Edits to a minibinder against inosine triphosphate pyrophosphatase

The target is inosine triphosphate pyrophosphatase from leotiomyceta.

Target sequence: MAPKTLNFITGNANKLTEVKAILGDVVDLQSQSLDLVEVQGTIDDISGDKCRRAAELVKGPVIVEDTCLCFNALKGLPGPYVKWFLYDIGLEGLNNLLAAYDDKSAQAICTFAYSEGPGKEIKIFQGTTDYQLEGHPDLVQQILPISKHHIRD

Starting binder, the first reference: MSEEEEVKEEQKEFFSKYPDIKSKENRIKTFKEFIKYLSKKYGSLEALVIGLFLYFQFSLKVSSDQ

Folding the sequences together gives this model.
Amino acid sequence: MAPKTLNFITGNANKLTEVKAILGDVVDLQSQSLDLVEVQGTIDDISGDKCRRAAELVKGPVIVEDTCLCFNALKGLPGPYVKWFLYDIGLEGLNNLLAAYDDKSAQAICTFAYSEGPGKEIKIFQGTTDYQLEGHPDLVQQILPISKHHIRD
Amino acid sequence: MSEEEEVKEEQKEFFSKYPDIKSKENRIKTFKEFIKYLSKKYGSLEALVIGLFLYFQFSLKVSSDQ
């Protein structure tokens, strides 16, 4: 009996390497980078809609993963939009958003969205990790694995 | 109890046997074994996705302690 296929939708080569190391012996892990529309909304709205769209395109079981950086002084921003900030203003720019605030605390919110296929229920698995940032670019880089991939070019 | 809650409880008990998972290499190795265990016990892709999610969540916890 062939193992079940699971599609991991990512453009992050380091994440793919990790996932292959963990799941590769028990599933037929397929991966591709899709240019998916990201709606405006909550973390759950964005991840859920991305997963639903990905399931329609790949016609099978799919997961998407997003890790959001949420500054408490900014009431959870940039949150799901952190990728836009990272690309346009970099790690230093992200860190500088807190310059006028005493509260340097942040949360990383890891969200996995899973679907068995087109039209199937979207299941969300989500966890929060608290960070105390001190304006150090390296701490933000440790939270955002996509930034390591992007920077390594 | 949901499958997510079951897998989380399984992770706690499974990892009581692996105290040194702060190393990324050891963490991947341990979660690979945990995934094999879940695959045998649950037979569902969902259980494996939950296990993978726990790997990433745990990895963030490790980074927060550094």

All structures and binding changes here are computed predictions, not measurements.

Step 1. Lys24Gln + Leu45Phe + Glu46Phe + Tyr55Gln. Binder Lys24 and Glu46 form salt bridges with target Glu18 and Lys123, Leu45 rests on target Lys4, Pro61 and Tyr114, and Tyr55 on target Glu18 and Ile22. Predicted binding, given these edits, drops sharply. Phe45 reaches more surface, but both salt bridges vanish and Gln55 keeps only Ile22, so lost charge pairing may contribute. The reference stays.

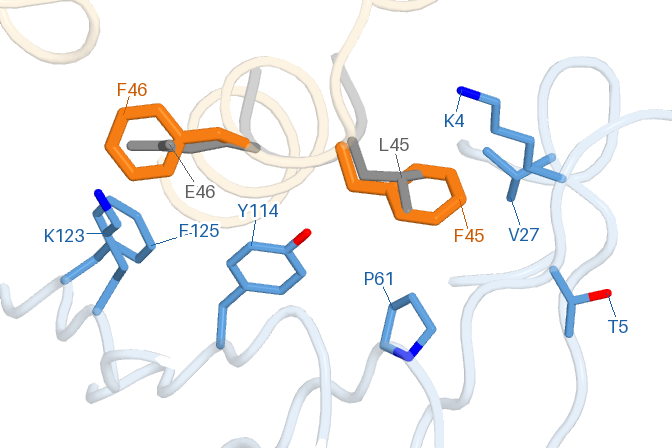
Leu45Phe + Glu46Phe near target Lys4, Tyr114 and Lys123, with old side chains gray, new ones orange and target residues blue. Dashes in these pictures mark polar contacts in a single prediction; the text goes by what most predictions agree on, which may be fewer bonds.

Step 2. Ser63Leu + Ser64Ala + Asp65Glu. At the end of the binder's third helix, Ser63 hydrogen-bonds to target Tyr131, Ser64 lies against it, and Asp65 has no steady partner. The modelled interaction is essentially unaffected. Leu63 trades the hydrogen bond for packing on target Gln142 and Ile143, perhaps an even exchange. None of the edits is kept.

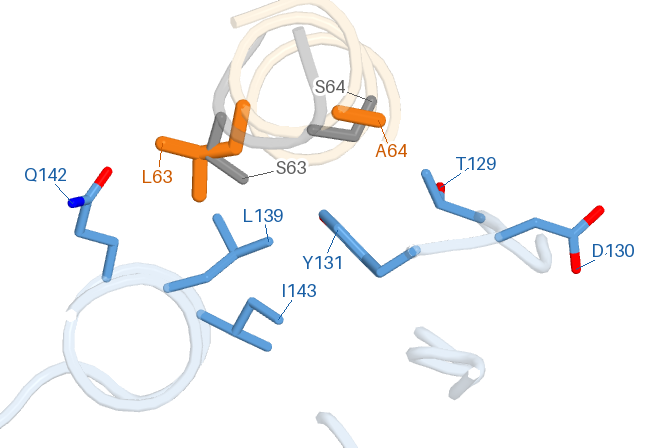
Ser63Leu + Ser64Ala near target Tyr131, Gln142 and Ile143.

Step 3. Glu4Asn + Glu46Gly + Leu52Phe + Phe56Ser. Binder Glu4 and Glu46 touch target Phe125, while Leu52 and Phe56 cover target Val19 and Phe112. With these engineered in, the target is expected to find the binder a much looser partner. Phe52 spreads onto target Glu18 and Leu23, but Ser56 leaves Val19, Asn4 and Gly46 leave Phe125, and the Lys123 salt bridge goes. The smaller side chains probably strip away too much packing. The reference stands.

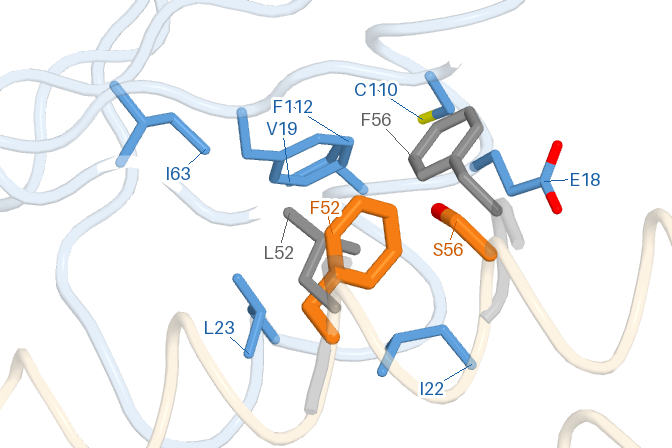
Leu52Phe + Phe56Ser near target Val19, Ile22 and Phe112.

Step 4. Ile35Val + Ser63Leu + Ser64Ala. Ile35, in the binder's second helix, meets target Ile22, Leu23 and Val26; both serines contact target Tyr131. With these in place, computed binding stays about level. Val35 gives up Val26, but binder Lys36 and Leu48 take it over, apparently compensating. Leu63 settles between target Tyr131, Leu139, Gln142 and Ile143. Nothing carries forward.

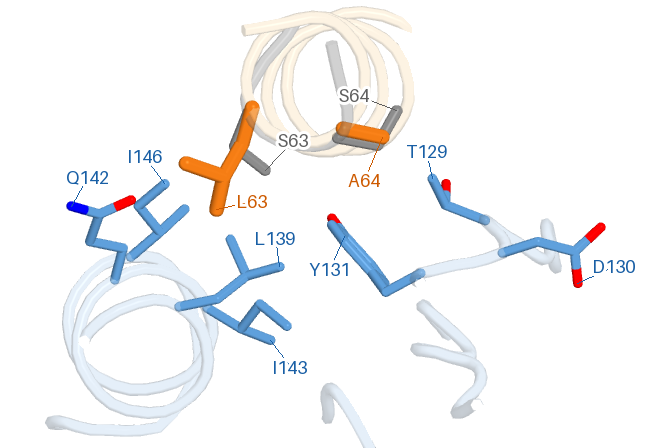
Ser63Leu + Ser64Ala beside target Tyr131, Leu139 and Ile143.

Step 5. Leu45Arg + Phe56Trp + Lys61Gln. Binder Leu45 sits by target Pro61 and Tyr114, Phe56 on target Val19 and Phe112, and Lys61 grazes target Thr129. The edits leave a roughly equal binder in the prediction. Arg45 pairs with target Glu116, Trp56 hydrogen-bonds to target Glu65, and Gln61 to target Thr128 and Thr129. These polar contacts may only repay the cost of displacing water. The reference is unchanged.

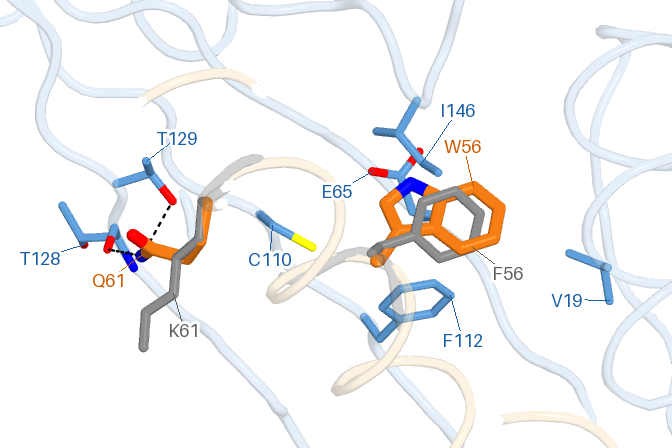
Phe56Trp + Lys61Gln near target Glu65, Phe112 and Thr129.

Step 6. Phe31Met + Ile35Lys + Val49Gln + Leu52His. Binder Phe31, Ile35 and Leu52 gather around target Ile22, and Val49 sits on target Ile63, Tyr114 and Phe125. Predicted binding drops steeply. The variant cannot be placed reliably on the target, so its contacts are unknown. Polar groups at 35, 49 and 52 probably suit this oily surface poorly. The edits are discarded.

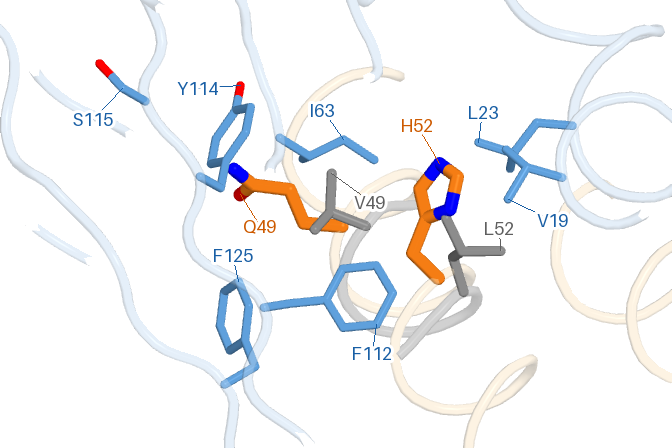
Leu52His + Val49Gln laid onto the reference's pose, near target Val19, Ile63 and Phe112.

Step 7. Ile50Val + Leu52Gln + Tyr55Lys + Phe56Lys. These third-helix binder residues cover target Glu18, Val19, Ile22, Phe112 and Phe125. The modelled interaction suffers badly. Again no trustworthy binding arrangement emerges, plausibly because an amide and charged groups replace much of the helix's hydrophobic face. The reference stays.

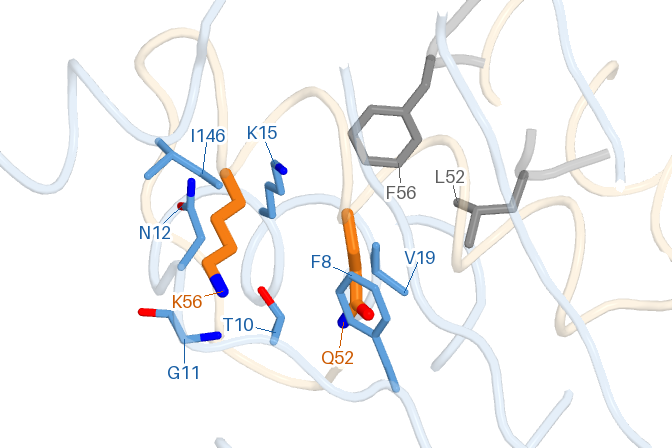
Leu52Gln + Phe56Lys laid onto the reference's pose, near target Phe8, Lys15 and Val19.

Step 8. Glu4Arg + Leu52Tyr + Leu60Gln + Lys61Met. Binder Glu4 touches target Phe125, Leu52 the patch around target Val19, and Leu60 target Thr67, Ala108, Thr129 and Ile143; Lys61 is peripheral. The target is predicted to find this variant a looser partner. Arg4 bonds to the backbone of target Ile124 and Tyr52 spreads further, but Gln60 loses most of its packing and the backbone bond to target Tyr131. That loss, or the bulk at 52, may be responsible. Nothing is kept.

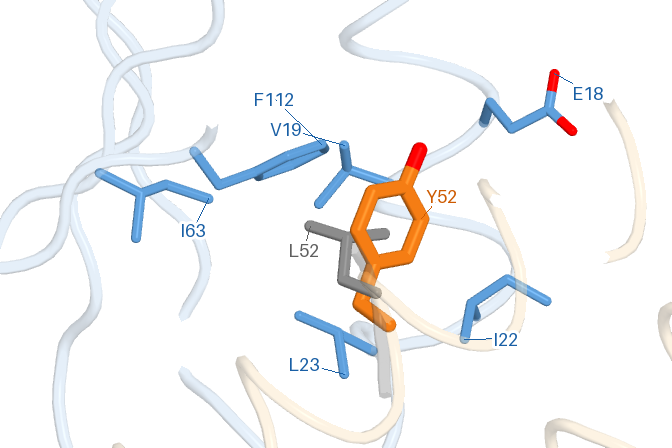
Leu52Tyr among target Val19, Ile22, Leu23 and Phe112.

Step 9. Glu4Gln + Phe31Leu + Leu48Val + Leu52Met. Binder Glu4 lies on target Phe125, Phe31 and Leu52 press on target Ile22, and Leu48 brushes target Leu23, Val26 and Val27. With these in place, computed binding falls a long way. Leu31 hardly reaches Ile22, Met52 shifts from it toward target Ile63, and binder Ile35 loses it too. Uncovering Ile22 may be costly even when the core stays hydrophobic. The reference holds.

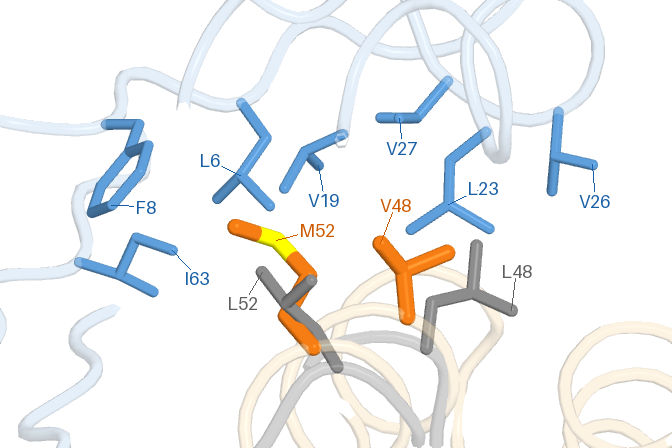
Leu52Met + Leu48Val near target Leu23, Val27 and Ile63.

Step 10. Glu10Asp + Thr30Val + Ile35Val + Ser64Ala. Binder Glu10 and Thr30 have no steady target partner; Ile35 touches target Ile22, Leu23 and Val26, and Ser64 target Tyr131. The edits leave a stronger binder in the prediction, and this variant becomes the reference. Binder Lys36 and Leu48 take over Val26, and Leu52 gains Leu23. Step 4 shows the same shifts without a gain, so contacts do not explain the result. Asp10 and Val30 remain off the interface and might act through the binder's fold.

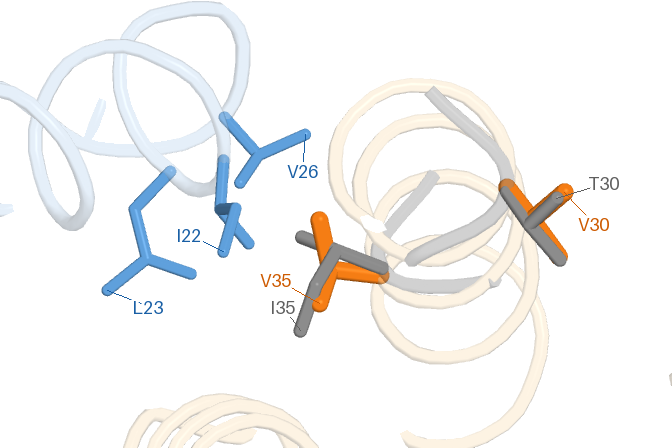
Ile35Val + Thr30Val, with target Ile22, Leu23 and Val26.

Step 11. Tyr55Asn + Phe56Thr + Ala64Tyr. Binder Tyr55 hydrogen-bonds to target Glu18 and lies on target Ile22, Phe56 covers target Val19 and Phe112, and Ala64 meets target Tyr131. Predicted binding stays about level. Asn55 keeps the hydrogen bond, Thr56 packs on target Cys110 and Phe112, and Tyr64 adds target Leu139. Binder Arg27 replaces Lys24 as Glu18's salt-bridge partner. Neither original ring seems indispensable, but the reference stays.

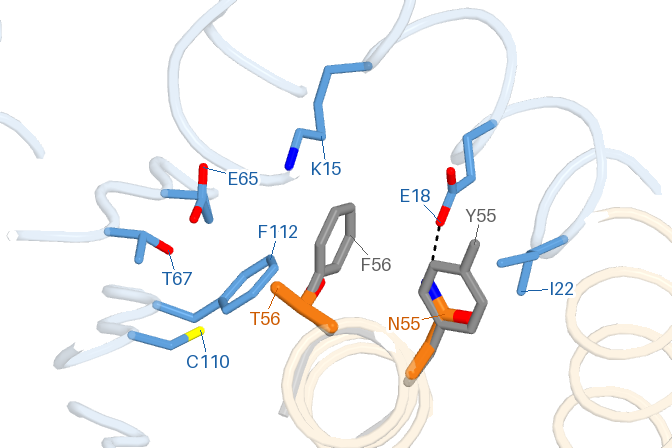
Phe56Thr + Tyr55Asn near target Glu18, Cys110 and Phe112.

Step 12. Ile21Leu + Val35Ala + Leu52Val + Ser63Leu. Binder Ile21 is in a loop off the interface, Val35 and Leu52 share target Ile22 and Leu23, and Ser63 touches target Tyr131. The modelled interaction is largely unaffected. Ala35 loses Leu23 and Val52 loses Ile22, but each covers what the other drops, and Leu63 adds target Gln142 and Ile143. Smaller aliphatic residues appear tolerable here. None is adopted.

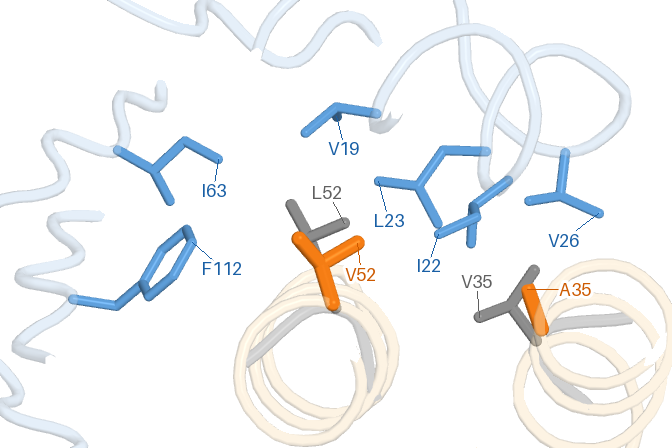
Leu52Val + Val35Ala near target Val19, Ile22 and Leu23.

Step 13. Glu4Met + Lys24Trp + Phe53Ile. Binder Glu4 touches target Phe125, Lys24 pairs with target Glu18, and Phe53 lies across the target's sheet at Cys110, Phe112 and Phe125 through Gly127. The target is expected to find this variant a looser partner. Met4 leaves Phe125, Trp24 substitutes a hydrogen bond for the salt bridge, and Ile53 misses Cys110 and Gly127. A flat ring probably covers this sheet better. The reference stands.

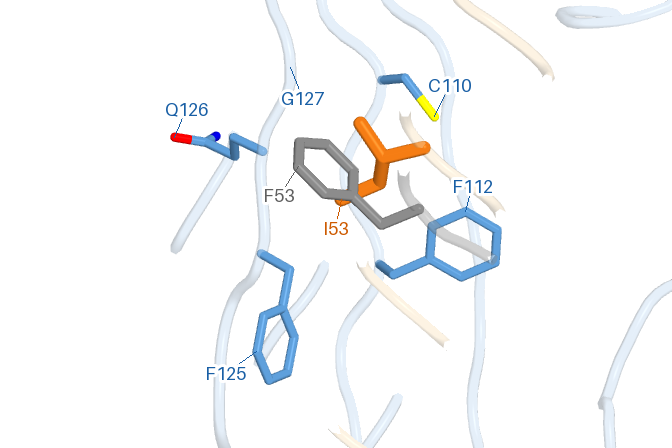
Phe53Ile over target Cys110, Phe112, Phe125 and Gly127.

Step 14. Ala47Ser + Leu52Val + Phe58Lys + Ser63Leu. Binder Ala47 and Phe58 make no steady target contact, Leu52 sits among target Val19, Ile22, Leu23 and Phe112, and Ser63 by target Tyr131. With these in place, computed binding stays roughly level. Val52 again loses Ile22 while Leu63 reaches further. Ser47 and Lys58 stay clear of the target, which likely explains why their polarity is tolerated. The reference is unchanged.

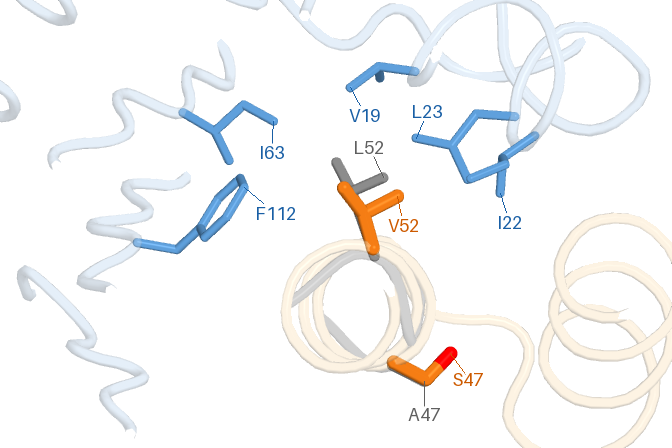
Leu52Val + Ala47Ser, with target Val19, Leu23 and Phe112.

Step 15. Val49Phe + Gln57Tyr + Ala64Pro. Binder Val49 fits against target Ile63, Tyr114 and Phe125, Gln57 hydrogen-bonds to target Thr129 and the Thr128 backbone, and Ala64 touches target Tyr131. The edits leave a much weaker binder in the prediction. Phe49 adds target Phe112 and Ala113 but may crowd the site, Tyr57 loses both hydrogen bonds, and Pro64 could distort the helix end. Their effects cannot be separated, and all are dropped.

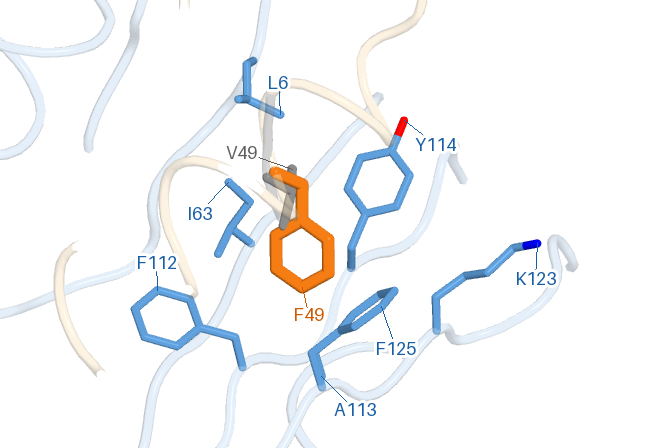
Val49Phe among target Ile63, Phe112, Tyr114 and Phe125.

Step 16. Lys32His + Leu52Lys + Lys61Leu. Binder Lys32 pairs with target Asp25, Leu52 occupies the hydrophobic patch, and Lys61 skims target Thr129. Predicted binding drops sharply. Lys52 sits among target Val19, Leu23 and Phe112, where burying a charge is probably expensive. His32 hydrogen-bonds to Asp25, but the salt bridges from binder positions 32 and 36 disappear; Leu61 packs on Thr129. The reference stays.

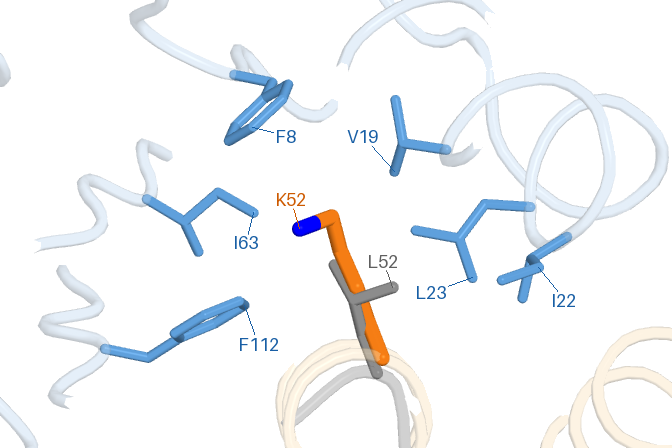
Leu52Lys among target Val19, Leu23, Ile63 and Phe112.

Step 17. Lys24Leu + Leu45Phe + Phe53Tyr. Binder Lys24 pairs with target Glu18, Leu45 rests on target Lys4, Pro61 and Tyr114, and Phe53 spans the sheet. The modelled interaction is about unaffected. Leu24 loses Glu18, Phe45 adds target Thr5, Leu6 and Val27, and Tyr53 hydrogen-bonds to the backbone of target Gln126 and Gly127. Tolerance at 24 and 45 suggests that the loss in step 1 owes more to positions 46 or 55. Nothing is retained.

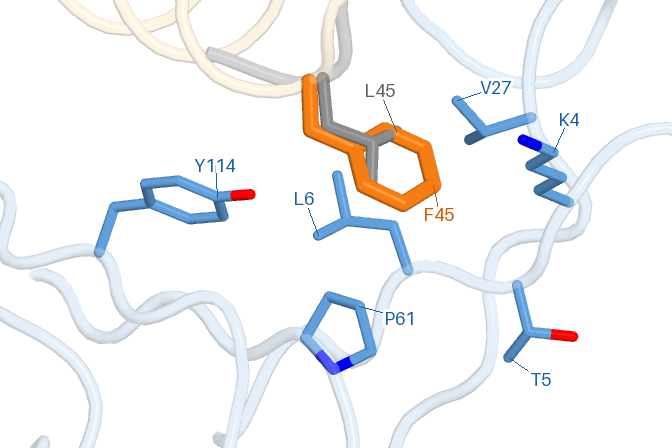
Leu45Phe near target Lys4, Val27, Pro61 and Tyr114.

Step 18. Lys24Tyr + Lys32Glu + Phe56Leu. Binder Lys24 and Lys32 pair with target Glu18 and Asp25, and Phe56 covers target Val19 and Phe112. The target is predicted to find this variant a looser partner. Both salt bridges go, as does binder Lys36's, and Leu56 keeps only Phe112. Since steps 11 and 17 tolerate changes at 56 and 24, repulsion between Glu32 and Asp25 is a plausible cause. The reference holds.

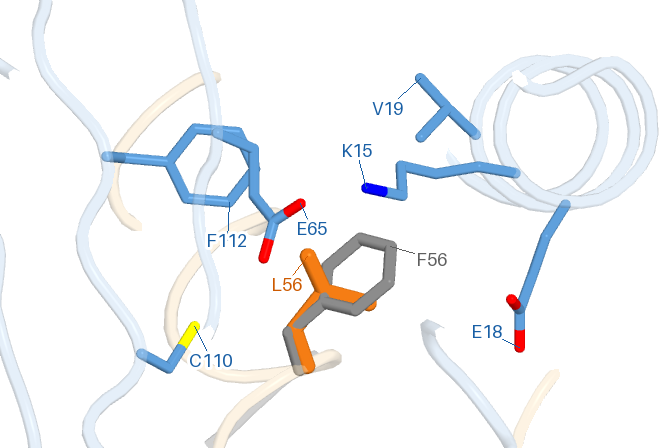
Phe56Leu near target Val19, Cys110 and Phe112.

Step 19. Glu3Leu + Leu52Ile + Ser63Leu. Binder Glu3 has no steady partner, Leu52 contacts target Val19, Ile22, Leu23 and Phe112, and Ser63 target Tyr131. With these in place, computed binding rises, and the variant becomes the reference. Ile52 keeps the same partners, binder Ile28 and Lys32 close onto Ile22, and Leu63 adds target Gln142 and Ile143. Earlier Leu63 variants show no gain, so a snugger fit around Ile52 or an indirect effect of Leu3, still off the interface, may matter.

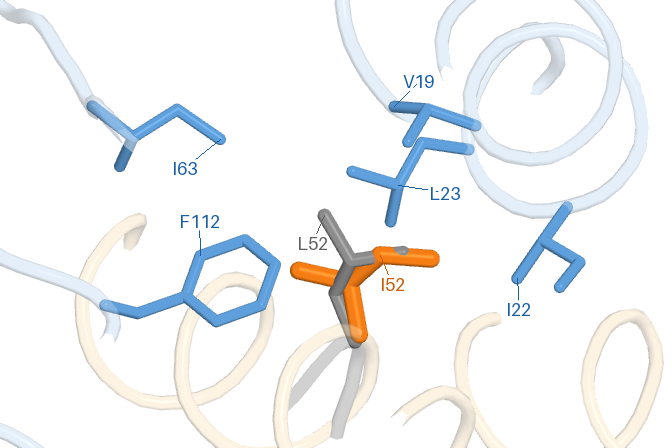
Leu52Ile among target Val19, Ile22, Leu23 and Phe112.

The best design is the step 19 variant, with a confidently modelled interface and better predicted binding than the start. It carries Glu3Leu + Glu10Asp + Thr30Val + Ile35Val + Leu52Ile + Ser63Leu + Ser64Ala.

Final sequence: MSLEEEVKEDQKEFFSKYPDIKSKENRIKVFKEFVKYLSKKYGSLEALVIGIFLYFQFSLKVLADQ

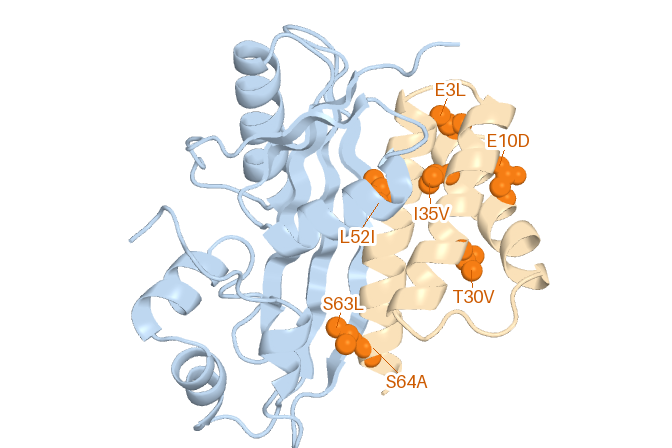
The final complex, with the target pale blue, the binder pale orange and side chains that differ from the start as orange spheres.

With the caveat that no edit is tested alone, the predictions favor a hydrophobic binder face over target Val19, Ile22, Leu23, Ile63, Phe112 and Phe125. At its center, binder position 52 does best with a branched aliphatic side chain: isoleucine in the best design, with leucine or valine workable. Every variant with an aromatic, polar, charged or methionine residue there fares worse. Around it, the predictions favor Phe31 and a small aliphatic residue at 35 over target Ile22, a compact Val49, and phenylalanine or tyrosine at 53 across the sheet.

Toward the rim, they favor keeping binder Lys32 and Lys36 opposite target Asp25, Glu46 opposite target Lys123, Gln57 bonded to target Thr128 and Thr129, and Leu60 against target Ala108 and Ile143. Binder positions 24, 45, 55, 56, 63 and 64 accept some variety, though extra contacts there do not reliably improve predicted binding. The things to avoid are polar or charged groups in the hydrophobic center, bulk at 49 or 52, an acid facing target Asp25, and edits that leave target Ile22 uncovered.